The starting design is a 70-residue minibinder set against a replication initiation factor domain-containing protein from Gammaproteobacteria. Its second helix lies between the target's sheet and a target helix, while its strand runs along the sheet's edge.

Starting design: MSLSEKAQIALDVIDELIAESNDPDSRELLRDERSLFALQIRVILAVLKELGVSETDKRLSFRASIDIRN

Target: MDYHVTRADACVDWVEEGLFDSLSAHLIAYAKDNGISINQQGDWARGQARTLYLGSPQSPVRICLYEKGYEQGGGAPLDWTRLEVRVKPK

Computed backbone of the complex, before any changes:
């Protein structure tokens, strides 16, 4: 059997009330202190379906923190926080 | 088991796939994916350290996925 790995990905998940708020606030402060660009997507006014990006879209490494439960639907926990690192060649 | 230990198991799987491959082009692609995966892990660990989150925190779940095509 001949195998080709087309993608290998890692992420970290939590299911915990209030965690996205605390982690995102920490990362935003960290980014401001270190001159890292910030992009915020989703409903930050209501605290729903939020995504935080650290690093520009052009960056070879971009940190992504988001409320995964809203993406899943189907009764998924809404307090589901996922941390991913997006990596691009060059 | 720590995140680092779980990540090493995934890296070992990729290394086994490299060792089993008979095609030099496939091996090179696997090595590239291995390098990108390893970079993801290093950055995740650095972020967790900044946040003060232990690799062994019971509340976190580490997930790795490896897409394989025949």
């Amino acid at each position: 059997m001949d195998y080709h790995v087309t993608r290998a990905d890692a992420c970290v998940d939590w299911v915990e009330e209030g965690l996205f708020d605390s982690l995102s606030a920490h990362l935003i402060a960290y980014a401001k202190d270190n001159g890292i660009s910030i992009n915020q997507q989703g409903d930050w006014a209501r605290g729903q379906a939020r995504t935080l990006y650290l690093g520009s879209p052009q960056s070879p490494v971009r940190i992504c923190l988001y409320e995964k439960g809203y993406e899943q639907g189907g009764g998924a926990p809404l307090d589901w926080t996922r941390l991913e690192v997006r990596v691009k060649p060059k | 088991m720590s995140l680092s230990e779980k990540a090493q198991i995934a890296l070992d799987v990729i290394d086994e796939l490299i060792a089993e491959s008979n095609d030099p082009d496939s091996r090179e692609l696997l090595r590239d994916e291995r390098s990108l995966f390893a970079l993801q892990i290093r950055v995740i660990l650095a972020v967790l350290k900044e946040l003060g989150v232990s690799e062994t925190d019971k509340r976190l779940s580490f997930r790795a996925s490896i897409d394989i095509r025949n």

Binder residues S61, R63, S65 and D67 pair backbone to backbone with target D13, C11, D9 and R7. Along the binder helix, L36, F37, L39, V43, I44 and V47 cover the sheet's largely nonpolar face, and L51 meets target L23, H26 and L27. Every structure and outcome here reflects a computer prediction of the interface, with nothing measured at the bench. Each round alters the parent sequence, meaning the best design so far.

Does F37L/L51R/L60I bring about stronger binding than the starting design?

Result: No, predicted binding weakens sharply. Before, F37 covers target A8, D9 and A10, L51 rests on the target helix, and L60 touches target V12 and W14. The variant cannot be placed reliably, so no new contacts reveal which replacement is responsible.

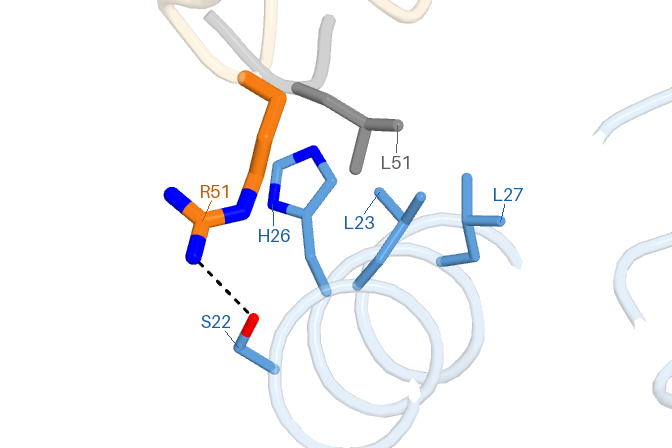
L51R beside target S22, L23, H26 and L27, with the old side chain gray, the new one orange and target residues blue. Each close-up shows one of several predicted models, with close polar atoms joined by dashes; the text follows the consensus of the predictions, so the two can differ.

If E33F/L36A were built, would it beat the parent sequence at binding?

Result: Yes, it is predicted to. E33 lies against target T6 and R7 and hydrogen-bonds to the A8 backbone; F33 instead spreads across target A8, D9, A10, V85 and V87. Shrinking L36 to alanine trades target V87 for V85, perhaps making room for a ring that suits this nonpolar patch. The binder shifts, with D23 and S26 gaining hydrogen bonds to target H4 and V5. Both replacements are carried forward.

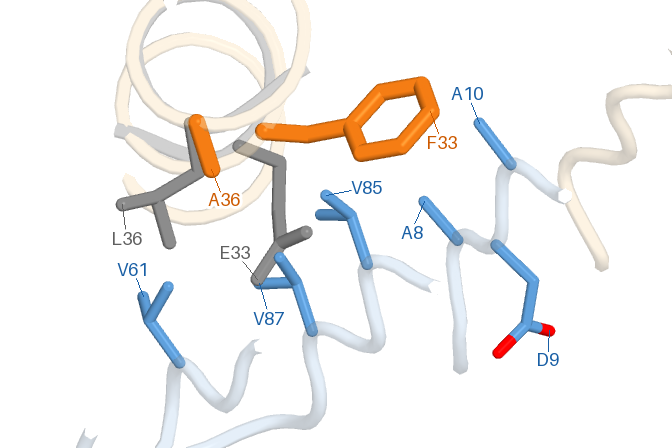
E33F/L36A, with the old binder laid onto the new pose, near target A8, D9, A10, V85 and V87.

Does L39R/S61Q damage the interface?

Result: Yes, modelled binding suffers badly. R39 keeps leucine's contact with target Y30 and adds a hydrogen bond, while Q61 preserves the backbone pairing with target D13. However, binder A36, Q40 and V43 each lose some packing, so a charge at 39 may unsettle the helix.

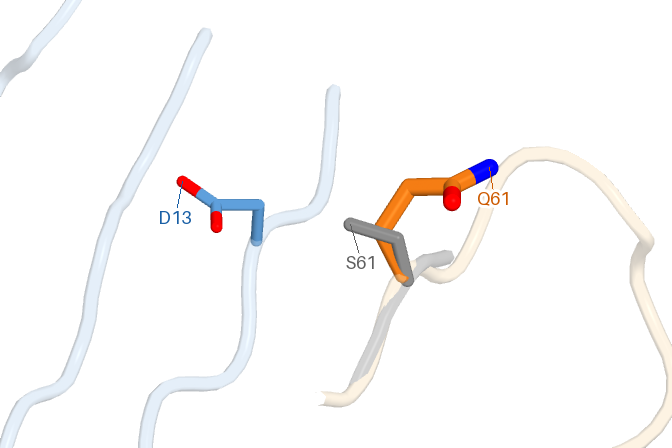
S61Q opposite target D13.

Does V53Y/R59N/L60F represent an improvement in binding?

Result: No, predicted binding is neither better nor worse. Y53 reaches beyond target E16 to L19 and the E17 backbone. N59 replaces a salt bridge to target E16 with a hydrogen bond, and F60 stays on target W14. Gains and losses may cancel, and the parent sequence stands.

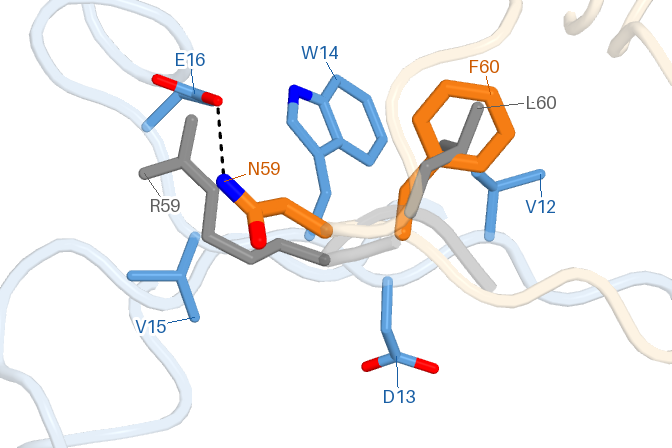
R59N/L60F along target V12 through E16.

Is the effect of L29W/F37W/I66E on affinity positive, negative or null?

Result: Strongly negative, as computed. L29 nestles among target V5, V87, K88 and P89, whereas W29 meets D2 in a shifted pose. E66 gives up isoleucine's packing against target V5, and W37 remains on target A10. Extra bulk and charge plausibly spoil the nonpolar fit around target V5, which binder S26 also leaves.

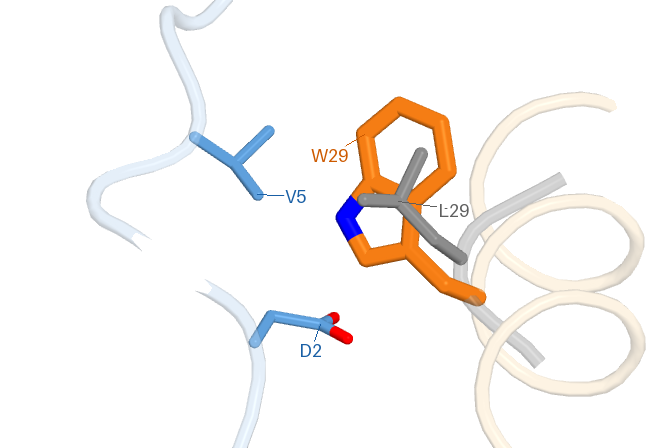
L29W near target D2 and V5, with the old binder laid onto the new pose.

Does L39M/L60N make binding stronger than that of the parent sequence?

Result: No, the two match in predicted binding. Flexible M39 extends from target Y30 to L27 and I63, and N60 touches target W14 as leucine does. Packing lost at binder D32, A36 and Q40 may offset the longer reach.

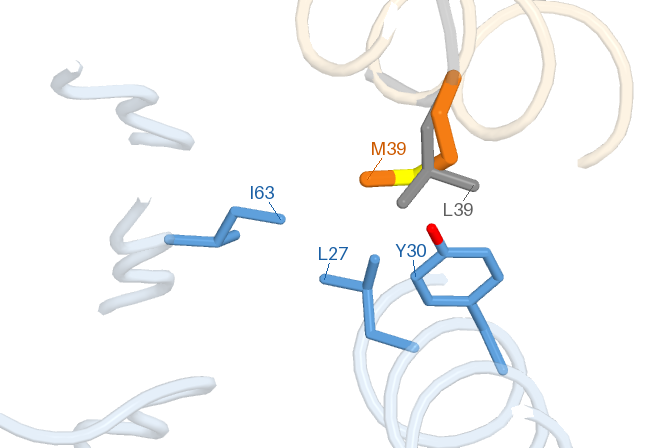
L39M among target L27, Y30 and I63.

Would E20F/F33V/F62I, once made, outperform the parent sequence?

Result: Probably not; it is predicted to fall far short. F20 turns a glancing contact with target M1 into packing and a backbone hydrogen bond, and I62 stays on target V12. But V33 retains only target A8 and V87 from the ring's footprint, and binder Q40 loses its hydrogen bonds to the target backbone. A gain at the rim seems unable to repay losses at the centre.

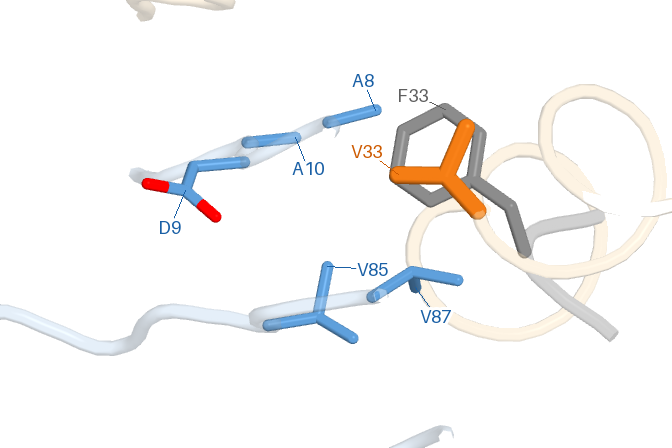
F33V over target A8, D9, A10, V85 and V87.

Can you tell whether D32R/Q40M/R63S harms the interface?

Result: Yes, binding is expected to suffer. Q40 hydrogen-bonds to the backbones of target A10 and L83; methionine keeps packing against L83 and V85 but has no amide to make those bonds. S63 drops a salt bridge to target D13, while R32 adds target P60 to its V61 contact. The lost polar bonds are a plausible cause.

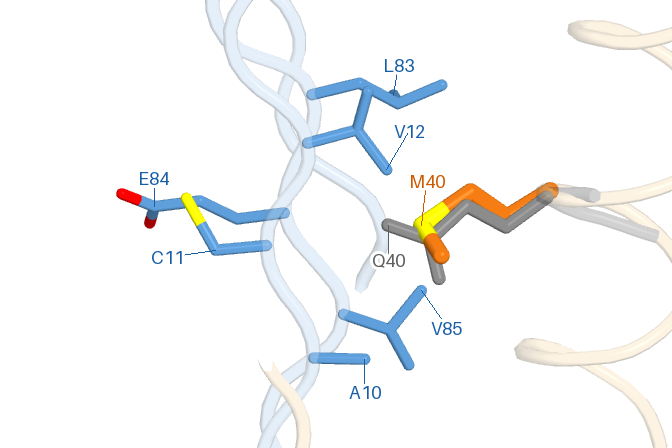
Q40M beside target A10, V12, L83 and V85.

Is D23H/L39M/V43L an advance in binding?

Result: No, modelled binding is about level. H23 moves its hydrogen bond from target H4 to D2, M39 stays on target Y30, and L43 adds target L23 to H26 and L27. Meanwhile binder F33 and A36 slip off target V85, possibly cancelling the gain.

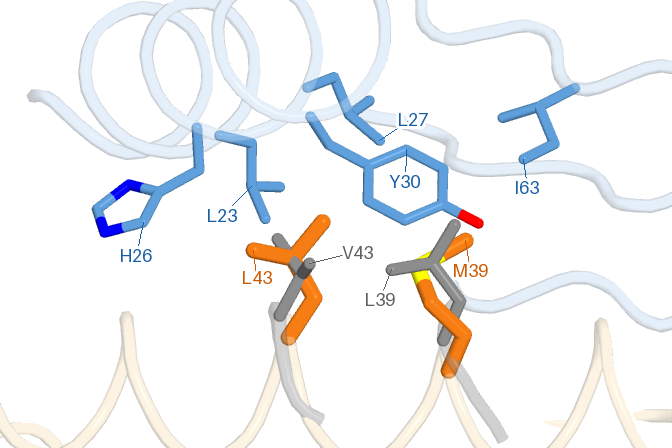
V43L/L39M against target L23, H26, L27, Y30 and I63.

Does F33V/V47L raise affinity, lower it or leave it alone?

Result: It lowers predicted affinity. V33 leaves phenylalanine's patch for target V5, and position 47 moves from target S22, L23 and H26 to I63 and L83. The binder shifts and loses the hydrogen bonds from D23 and S26. The ring may help hold the pose, though the larger residue at 47 could also move it.

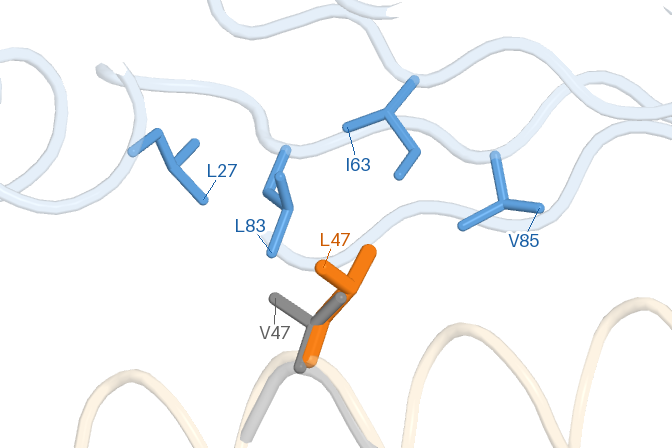
V47L near target L27, I63, L83 and V85, with the old binder laid onto the new pose.

Does I44V/L51K/D67N lead to tighter binding than the parent sequence?

Result: Yes, tighter binding is predicted. N67 keeps the backbone bonds to target T6 and R7 while removing a negative charge near target D9. K51 leaves leucine's partner, target L19, to lie against acidic E16 and hydrogen-bond to the E17 backbone. V44 keeps target V12 but releases L83 and W14, the latter now touched by binder V47. Better charge matching is a reasonable explanation, although no replacement is tested alone. All three join the parent sequence.

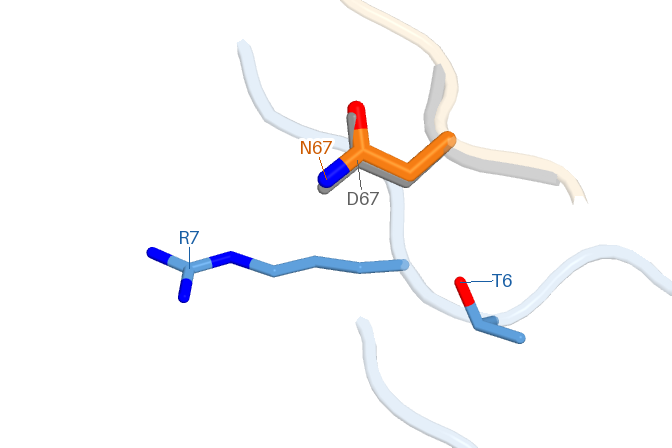
D67N beside target T6 and R7.

Assuming N22D/L48A were built, would it bind better than the parent sequence?

Result: Probably not; they are predicted to be even. N22 only grazes target M1 and D2, and aspartate there finds no lasting partner. A48 still reaches target W14, suggesting that leucine's length is dispensable.

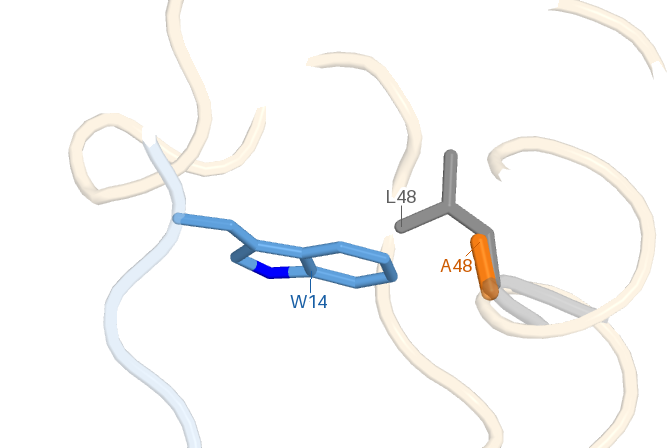
L48A next to target W14.

Is E20Q/N22S detrimental to the interface?

Result: No, computed binding holds. Before and after, both positions merely brush the start of the target chain, around M1 to Y3, so exchanging polar side chains probably has little to disturb.

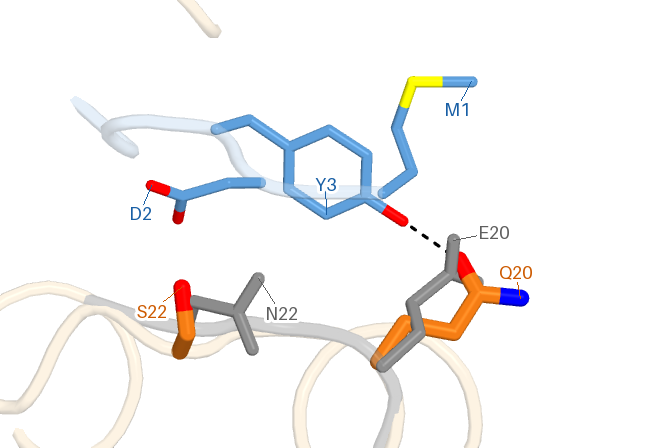
E20Q/N22S near target M1, D2 and Y3.

Does F33K/A46E improve binding to the target?

Result: No, the prediction is a large regression, and no dependable pose emerges. A46 scarcely meets target H26, whereas F33 covers the patch around target A8 and V87. Losing the ring is the likelier cause, but the new glutamate cannot be excluded.

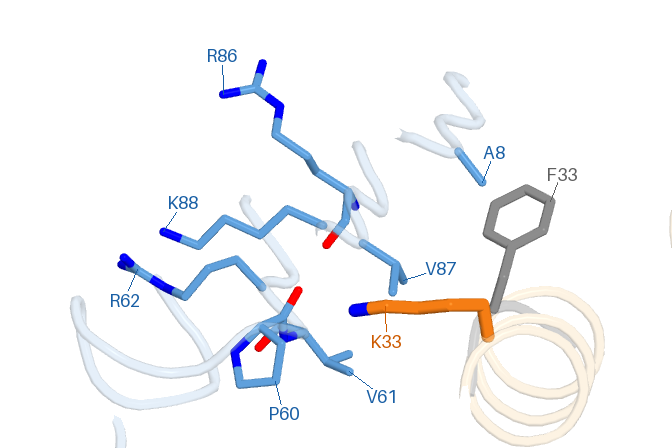
F33K, laid onto the earlier design's pose, near target A8, V61 and V87.

Is the effect of V44A/K58E/R63S on affinity favourable, unfavourable or null?

Result: About null, as modelled. A44 lets go of target V12, and position 58 has no stable partner either way. S63 loses the salt bridge to target D13 but keeps its backbone pairing with C11 and removes a positive charge near target R82, perhaps an even trade. This hints that the cost of D32R/Q40M/R63S lies with its other replacements.

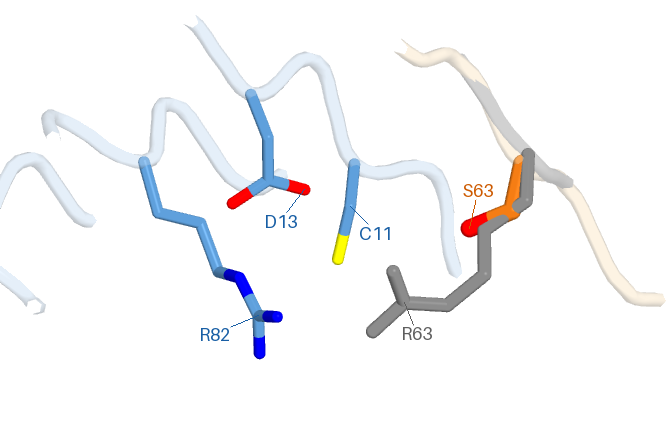
R63S beside target C11, D13 and R82.

Does N22F/E28K/R69F strengthen binding relative to the parent sequence?

Result: No, predicted binding weakens. E28 forms a salt bridge with target K90, and lysine, bearing the same charge as that partner, loses contact. That loss may outweigh the new packing of F22 against target D2 and of F69 against target T6, even though position 69 keeps its backbone bond to target H4.

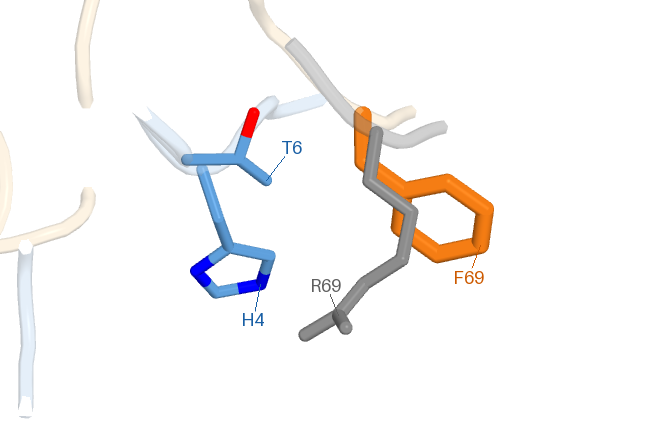
R69F beside target H4 and T6.

Would a binder made with R42V/V43W surpass the parent sequence?

Result: Probably not; the prediction puts them level. W43 keeps valine's contacts with target H26 and L27 and adds Y30 and I63, while V42 gives up a faint touch on target Y30. There seems to be room for a large ring, but the contacts do not clearly explain why it earns nothing.

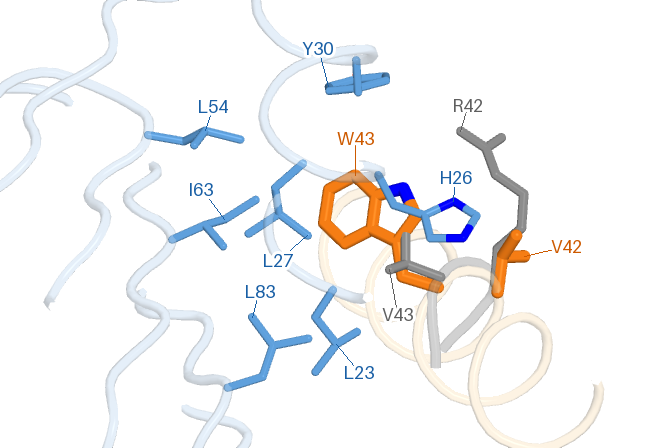
V43W/R42V near target H26, L27, Y30 and I63.

Does S21K/L30N/V47F impair the interface?

Result: Yes, predicted binding suffers severely, and the variant has no reliable placement. In the parent sequence, S21 skims target Y3, L30 rests on target V5, and V47 fits among target W14, S22 and L23. Phenylalanine may crowd that site and asparagine may suit V5 poorly, but their effects cannot be separated.

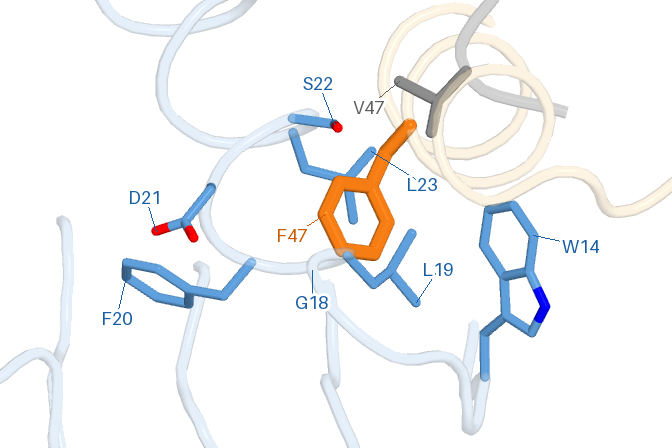
V47F, laid onto the earlier design's pose, near target W14, L19, S22 and L23.

The best design overall carries E33F/L36A/I44V/L51K/D67N and is predicted to bind far better than the start, with a confidently modelled interface.

Final design: MSLSEKAQIALDVIDELIAESNDPDSRELLRDFRSAFALQIRVVLAVLKEKGVSETDKRLSFRASINIRN

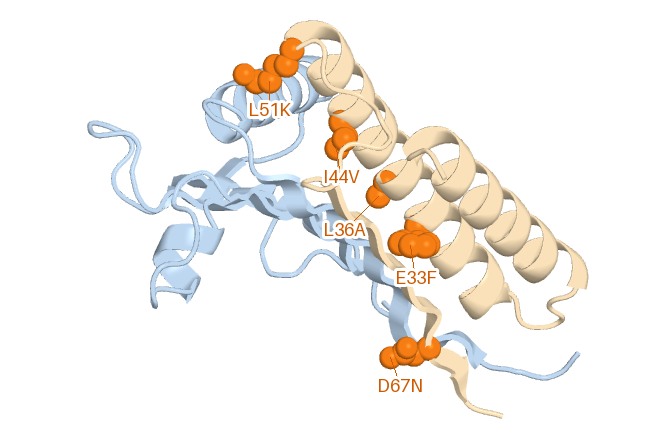
The final complex, target pale blue and binder pale orange, with side chains that differ from the start as orange spheres.

What does this target want from a binder? The predictions favor a helix with phenylalanine at 33 and a small neighbour at 36 over target A8, A10, V85 and V87, plus glutamine at 40 to hydrogen-bond to the sheet's backbone. They favor aliphatic side chains at 29, 30 and 66 around target V5, and a compact valine at 47. Beside the helix, a binder strand from 61 to 69 pairs with the sheet's edge through its backbone.

The favored charges complement the target: glutamate at 28 for target K90, lysine at 51 near target E16, and neutral asparagine at 67 near target D9. Binder positions 22, 43, 44, 48 and 60 accept varied side chains with little predicted change. Rounds that remove the ring at 33 or the amide at 40, enlarge 29 or 47, put a charge at 39 or 66, or reverse the charge at 28 all fare worse. Those are the changes to avoid, bearing in mind that each is seen only alongside other replacements.